The starting design is a 93-residue minibinder that rests a loop and a helix against the YTH domain of human YTH domain-containing family protein 3. Every structure and every effect on binding described here is computed, not measured.

Target sequence: GRVFIIKSYSEDDIHRSIKYSIWCSTEHGNKRLDAAYRSLNGKGPLYLLFSVNGSGHFCGVAEMKSVVDYNAYAGVWSQDKWKGKFEVKWIFVKDVPNNQLRHIRLENNDNKPVTNSRDTQEVPLEKAKQVLKII

Starting design: QRMRPIDFEEFDYVKDPEAKELLRQVERLHRRLRRASRRRRFLGLHRRIMPLLNRALAVVKRAGDEDSIEMVYALQFIFEERKREFLERLRRQ

The predicted pose of the binder on its target:
Amino acid sequence: GRVFIIKSYSEDDIHRSIKYSIWCSTEHGNKRLDAAYRSLNGKGPLYLLFSVNGSGHFCGVAEMKSVVDYNAYAGVWSQDKWKGKFEVKWIFVKDVPNNQLRHIRLENNDNKPVTNSRDTQEVPLEKAKQVLKII
Amino acid sequence: QRMRPIDFEEFDYVKDPEAKELLRQVERLHRRLRRASRRRRFLGLHRRIMPLLNRALAVVKRAGDEDSIEMVYALQFIFEERKREFLERLRRQ
């Protein structure tokens, strides 16, 4: 499978994602996730590790469950600039402080901590296993 | 109730020295903003923060640094959200 970091602007959007089982990233982020989802061709999970920007913690894990619908407007977000949507299945919701994860570094992001990730940062699989053991 | 903290280490990937300095100033003002309980002081500090973020945005846009652009947008959203929460809390008291 593949694992990506999702950085949300607000906790309200996390709650709306849980309620409606959908998510939406930036145009670039949606393209990256869509390509990754299609590349798996149904042969493994694509997990999303959620953190609200600036919160100092990760807050849960979801699985991407559909391709991106680029023309959809969900209308449920705290800002109305978000175009597109894809389906997610939330696996669990749990706050995990960044200080428990900061030691895990990503070789595909200049060896920076996983907690210093941009939206839609891919987490190499061995590092993803370490993160998921803690979360 | 105190303003929720912002973990500025999450944003420690900005490379441009001018943007770095502006964000460091934002972080310093944020620590003061967290302690502000009165309307005038909170809004005064908030009004000092937002122009610094606007300037940081201009710098990172000029550099074409897409990731930092989104990060500054996120910070702008956060500080506006914190202002709305503060004002709502005052109205309820």

The binder's N-terminal loop presents Asp7, Glu9 and Glu10 to a surface bearing the target's Lys7 and Arg102, with the binder's Phe11 and Tyr13 packed alongside. Helix 3 reaches from target Arg118 across Tyr9 and Asn53. Each design below is made from the running best, initially this one, and compared with it.

The first design carries E70N/F77H in helix 3. Binder Glu70 hydrogen-bonds to target Tyr9 and touches Thr26, while binder Phe77 lies against target Tyr9, Ser10 and Gln79. The pair is predicted to make the binder less sticky toward the target. Asn70 keeps the hydrogen bond, but His77 reaches only target Ser10, and neighboring helix contacts are lost. Poorer packing is a plausible cause, though neither substitution is tested alone.

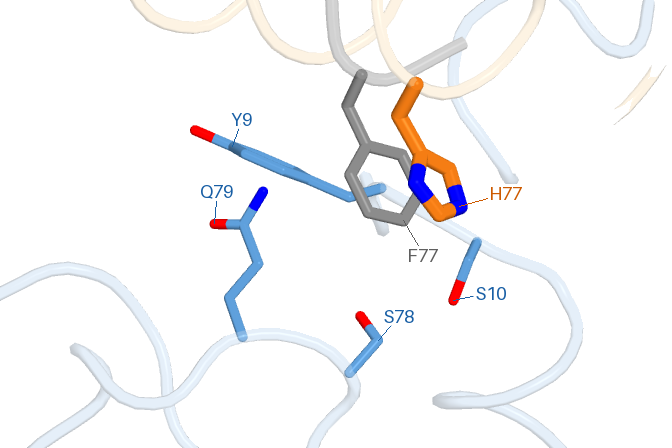
F77H near target Tyr9, Ser10 and Gln79, with the old side chain gray, the new one orange and target residues blue. Dashes in these pictures mark polar contacts in a single prediction; the text counts only contacts that most of the models share.

Next comes E10W/F11Y/D12T/F77L. Binder Glu10 forms a salt bridge with target Lys7 and hydrogen-bonds to Asn98 and the backbone of Gly54 and Gly56. Of the other binder residues, Phe11 covers target Asn53 and Gly54, Asp12 grazes target Lys112 and Asn116, and Phe77 sits as before. The set is computed to be strongly unfavorable for binding, and no reliable placement emerges. Tryptophan probably cannot replace a carboxylate in so polar a site, but the other substitutions may contribute.

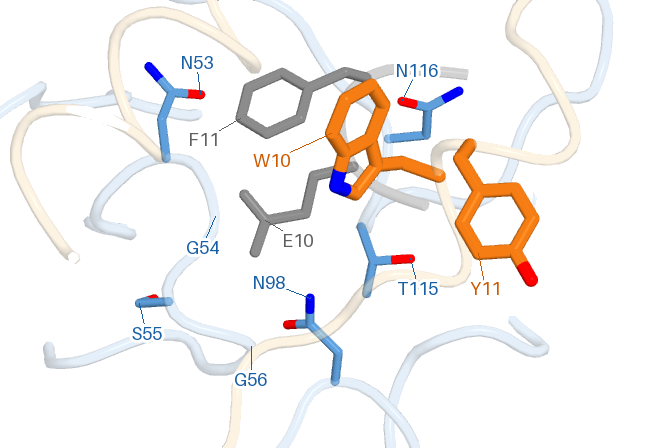
E10W/F11Y beside target Asn53, Gly54, Gly56 and Asn98.

A74S adds a hydroxyl to a helix 3 alanine that touches target Tyr9 and Asn53. The predicted verdict is neutral for binding, so alanine stays. Serine keeps both contacts and hydrogen-bonds to Asn53, while binder Ile78 loses touch with that residue. The gains and losses may simply cancel.

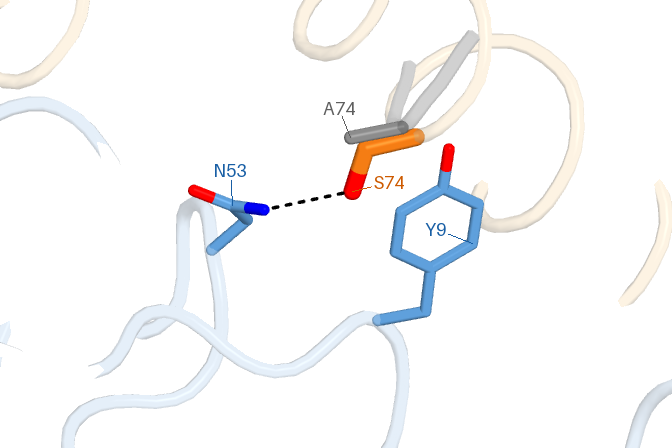
A74S with target Tyr9 and Asn53.

E9T replaces a loop glutamate that pairs with target Arg102 and makes a backbone hydrogen bond to Asn116. As modelled, the binder is no more or less sticky. Threonine only brushes those residues, while binder Glu70 gains a salt bridge to target Lys81. The original ion pair seems either dispensable or readily compensated.

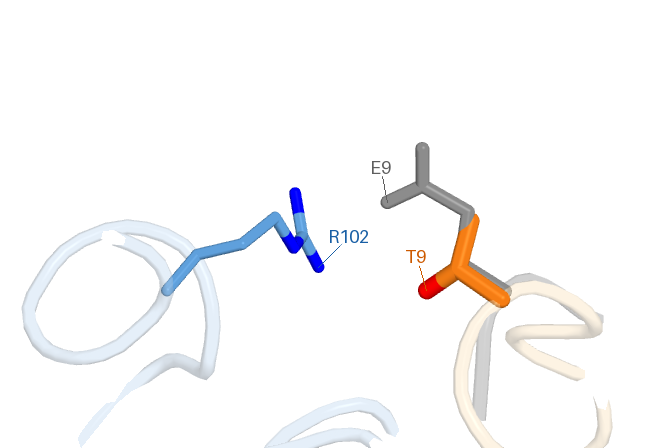
E9T next to target Arg102.

In D7Y/E10V/R35Y/Y73N, binder Glu10 changes together with Asp7, which pairs with target Arg102, hydrogen-bonds to Asn98, touches Gly56 and bonds backbone to backbone with Gly54. Binder Arg35, in helix 1, has no lasting contact, and Tyr73, in helix 3, skims target Tyr9. The combination is predicted to be highly unfavorable for binding. The binder's position becomes uncertain, plausibly because both loop carboxylates are gone, although no single substitution can be blamed.

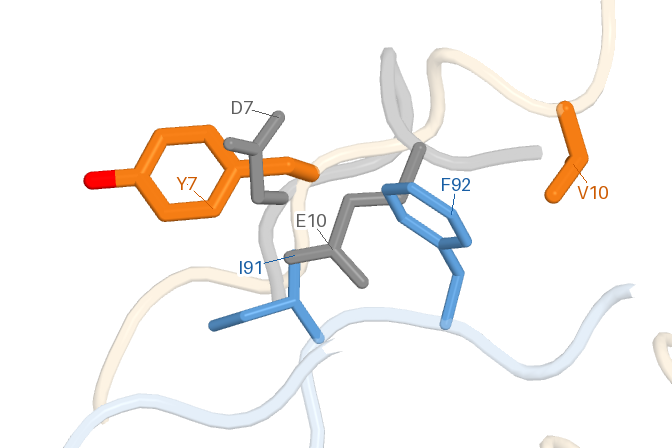
D7Y/E10V near target Ile91 and Phe92, with the old binder laid onto the new pose.

E70L/Y73V puts aliphatic side chains in helix 3, where Glu70 hydrogen-bonds to target Tyr9 and Tyr73 just reaches it. The computed verdict is severely destabilizing for binding. There is no dependable complex to inspect. Leucine cannot make the side-chain hydrogen bond, which may matter, but its effect is not separable from valine's.

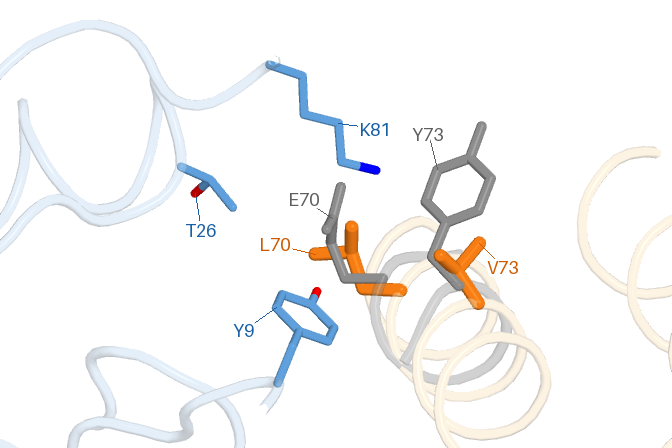
E70L/Y73V with target Tyr9, Thr26 and Lys81.

D7S/F11S shrinks two binder loop residues: Asp7, the partner of target Asn98 and Arg102, and Phe11, which lies over target Asn53 and Gly54. The binder is expected to be far less sticky, and it finds no convincing seat. Removing a charge and an aromatic surface together probably leaves too little to hold the loop in place.

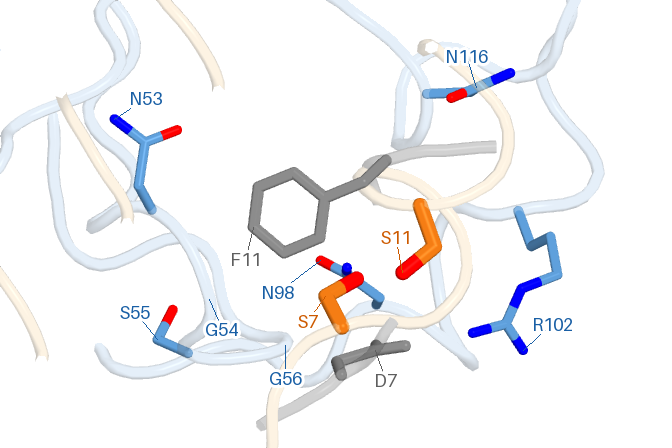
D7S/F11S among target Asn53, Gly54, Asn98 and Arg102.

Y13E/Y73K swaps two binder tyrosines for charged residues. Tyr13 rests on target Asn116 and Arg118, and Tyr73 sits at the edge of target Tyr9. The pair is predicted to be unfavorable for binding. Glu13 touches target Lys112 and hydrogen-bonds to Asn116, while Lys73 finds no stable partner. New salt bridges appear elsewhere, but binder Asp7, Phe11 and Glu70 lose their links to target Asn98, Asn53 and Tyr9 respectively. The added ion pairs apparently do not repay those losses.

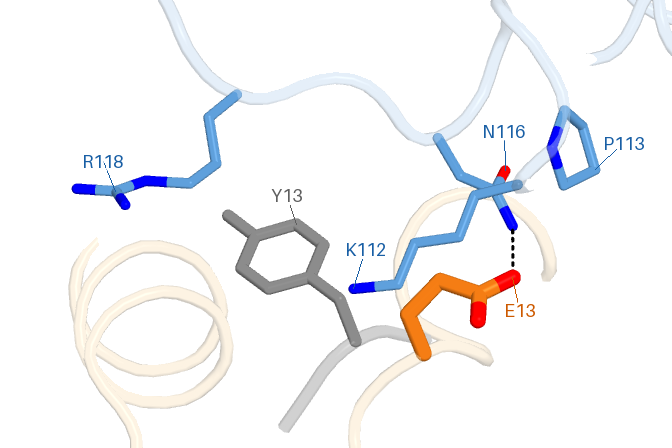
Y13E beside target Lys112, Asn116 and Arg118.

L23F/E70D alters binder Leu23, in helix 1 and out of contact, and shortens Glu70, which meets target Tyr9 and Thr26. The predicted verdict is slightly stabilizing for binding, and this design becomes the running best. Asp70 keeps the hydrogen bond to Tyr9 and adds one involving the backbone, though it lies near the like charge of target Asp119. Binder Tyr13 also picks up target Ser117. These contacts may explain the small gain, but Phe23, still off the interface, could act indirectly.

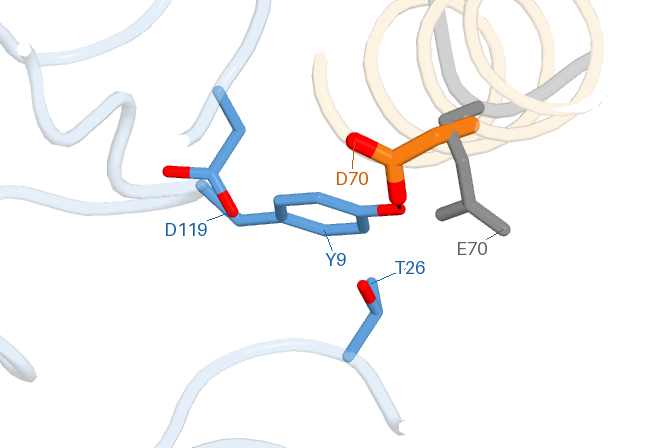
E70D with target Tyr9, Thr26 and Asp119.

E9F/Y13N/A74H/F77T spans both contact regions. In the loop, Glu9 meets target Arg102 and Tyr13 lies along target Asn116 to Arg118; in the helix, Ala74 and Phe77 share target Tyr9. The set is computed to be very unfavorable for binding. Every new side chain finds a partner, with His74 reaching target Trp82, but the binder shifts and its Asp7 lets go of target Gly54, Gly56 and Asn98. The new contacts probably come at the cost of the loop's fit.

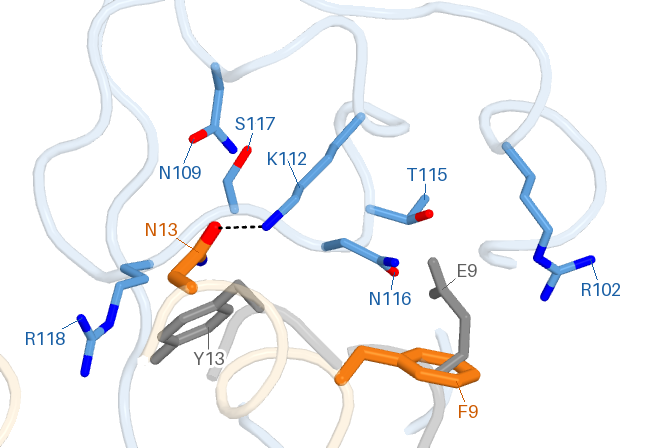
E9F/Y13N near target Arg102, Lys112, Asn116 and Arg118.

Y73N changes only binder Tyr73, which in the running best leans on target Tyr9. It makes the binder stickier in the prediction and is carried forward with L23F/E70D. Asn73 leans on the same residue, so the contacts do not explain the gain. Y73N was also part of D7Y/E10V/R35Y/Y73N, which shows how little a group's result can say about one member.

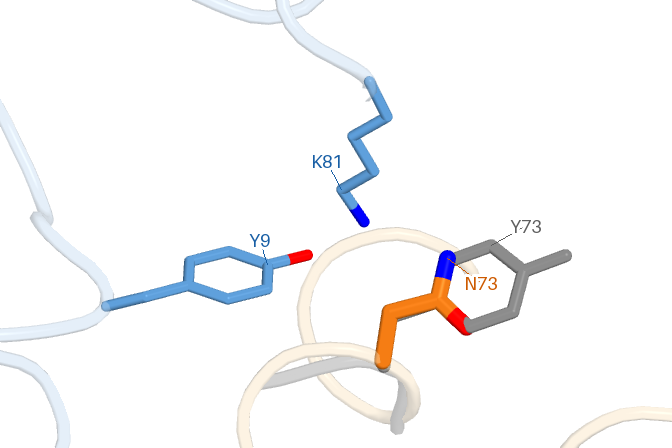
Y73N beside target Tyr9 and Lys81.

R4K/R34I replaces binder arginines in the loop and helix 1, neither of which holds a contact in the running best. The computed verdict is neutral for binding, and the pair is not kept. Lys4 hydrogen-bonds to the backbone of target Ser55, and Ile34 stays out of contact. Binder Asp12 loses a backbone hydrogen bond to target Asn116, perhaps offsetting the new one.

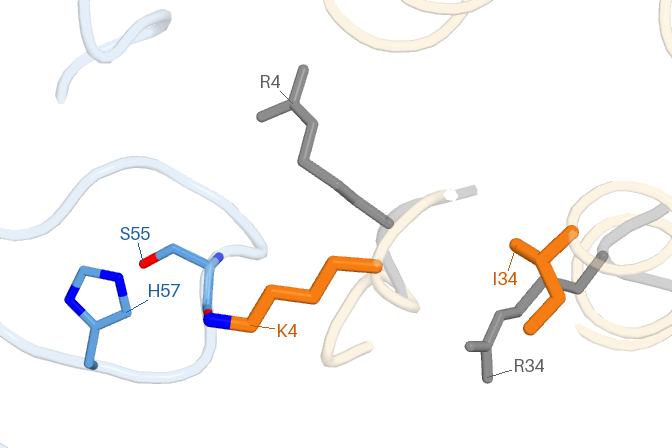
R4K/R34I with target Ser55 and His57.

D16N removes the charge from binder Asp16, a loop residue with no persistent partner on the target. The binder is predicted to become less sticky. Asn16 has no partner either, yet helix 3 loses contacts, including the salt bridge from its Asp67 to target Arg32 and the packing of its Glu66 on target His28. The effect seems indirect, perhaps a small change in how the binder sits.

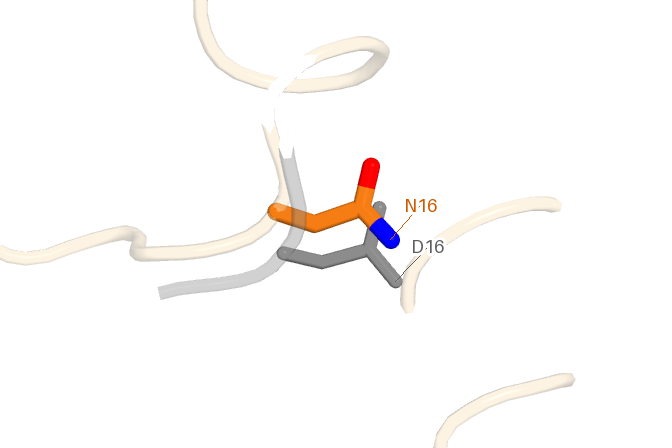
D16N, with no target residue close enough to be drawn.

D7F/E10L/D12P/N73H replaces binder Asp7 and Glu10, the partners of target Arg102 and Lys7. It also changes Asp12, which now makes backbone hydrogen bonds to target Lys112 and Asn116, and Asn73, beside target Tyr9. The set is modelled as strongly unfavorable for binding, with no trustworthy bound arrangement. Loss of the carboxylates is again a likely cause, and proline may also distort the loop.

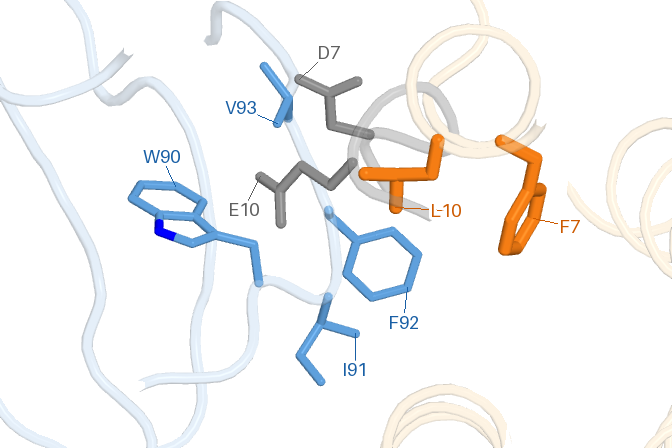
D7F/E10L near target Trp90, Ile91, Phe92 and Val93, with the old binder laid onto the new pose.

R4K now appears alone, at a loop position lacking a regular contact. The predicted verdict is neutral for binding, so arginine remains. Lys4 merely grazes target Glu11, and binder Glu66 slips off target His28. Exchanging one positive side chain for another at the rim seems to matter little.

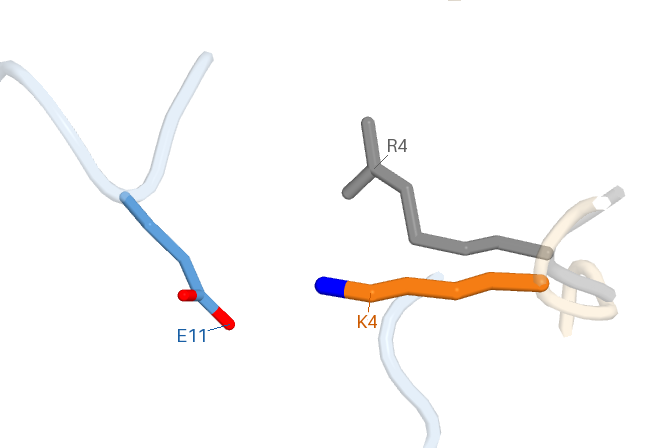
R4K near target Glu11.

E9D shortens binder Glu9, which here pairs with target Arg102 and hydrogen-bonds to Thr115. The modelled binder is about as sticky as before, and the running best stands. Asp9 gives up both interactions and scarcely reaches target Asn116. Together with E9T, this suggests that the salt bridge from this position contributes little.

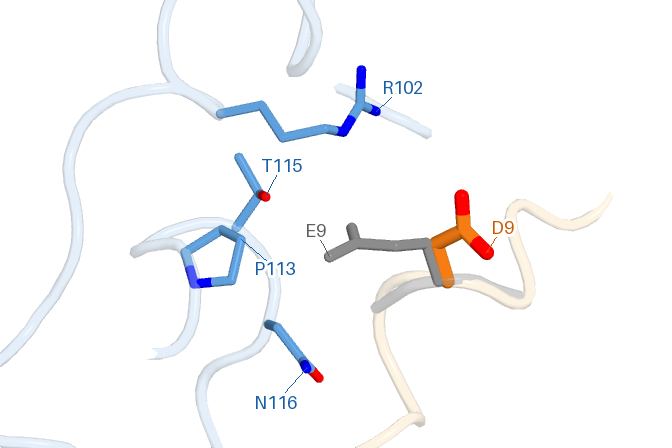
E9D with target Arg102, Thr115 and Asn116.

K15E reverses the charge of binder Lys15, a loop residue in glancing contact with target Asp110. It is computed to be neutral for binding and is not kept. Glu15 forms a salt bridge with target Lys112, but binder Tyr13 and Glu66 lose contacts. With both an acid and a base nearby, this part of the target may accept either charge.

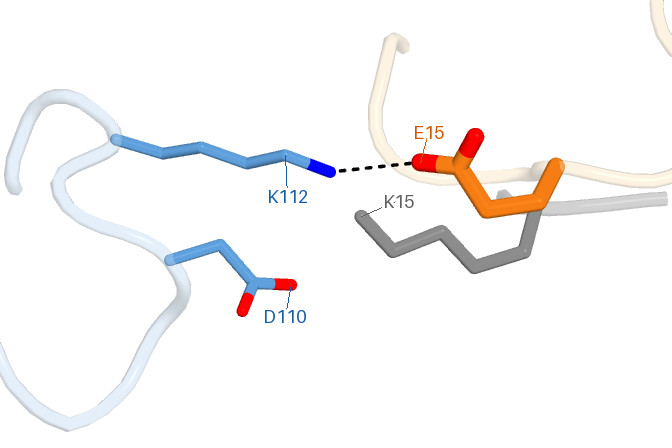
K15E beside target Asp110 and Lys112.

R2N/R4K/D16N/M71A changes binder Arg2, Arg4 and Asp16 in the loop and Met71 in helix 3, none of which engages the target steadily. The predicted verdict is stabilizing for binding, making this the running best. The new residues also stay out of contact. Binder Asp70 gains a hydrogen bond to target His28, while backbone hydrogen bonds to target Tyr9 and Asn116 disappear, so the contacts offer no clear explanation. Since R4K alone is predicted to be neutral and D16N harmful, the gain may come from R2N, M71A or the combination.

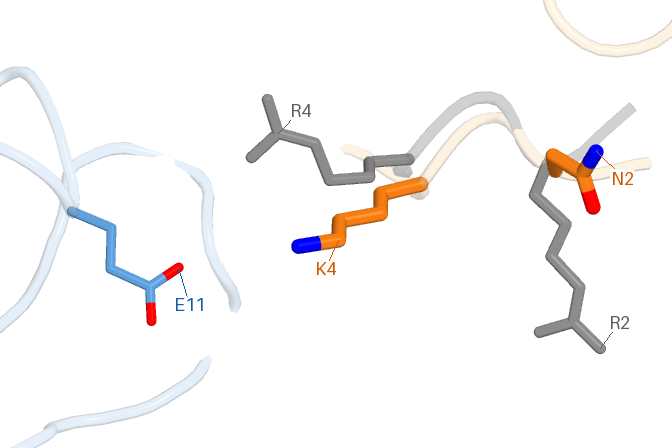
R2N/R4K with target Glu11.

That design is the best overall, and its predicted binding is far better than that of the start. It accumulates L23F/E70D, Y73N and R2N/R4K/D16N/M71A, and its complex is modelled with confidence.

Final design: QNMKPIDFEEFDYVKNPEAKELFRQVERLHRRLRRASRRRRFLGLHRRIMPLLNRALAVVKRAGDEDSIDAVNALQFIFEERKREFLERLRRQ

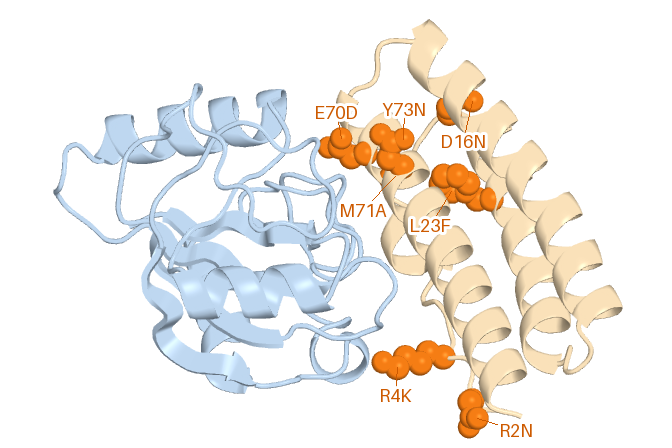
The whole final complex, with the target pale blue, the binder pale orange and side chains that differ from the start as orange spheres.

Against this target, the predictions favor a loop with carboxylates at binder positions 7 and 10, placed to pair with target Arg102 and Lys7 and to hydrogen-bond around Gly54 and Asn98. Aromatic residues at binder positions 11 and 13 cover target Asn53 and Gly54 on one side and Ser117 and Arg118 on the other. Every design that alters one of these positions fares worse, though always with other substitutions present. Binder positions 4, 9 and 15 are more forgiving.

On helix 3, the favored arrangement has Asp67 pairing with target Arg32 and Arg118, and a short hydrogen-bonding residue such as aspartate at position 70. Around target Tyr9 and Asn53, it has asparagine at binder position 73, alanine or serine at 74, phenylalanine at 77 and isoleucine at 78. Only the asparagine shows a predicted gain in isolation, and positions 67 and 78 are never varied. The predictions argue against hydrophobic replacements at binder positions 7, 10 and 70, against removing the rings at 11, 13 and 77, and against adding contacts at the expense of the loop's fit.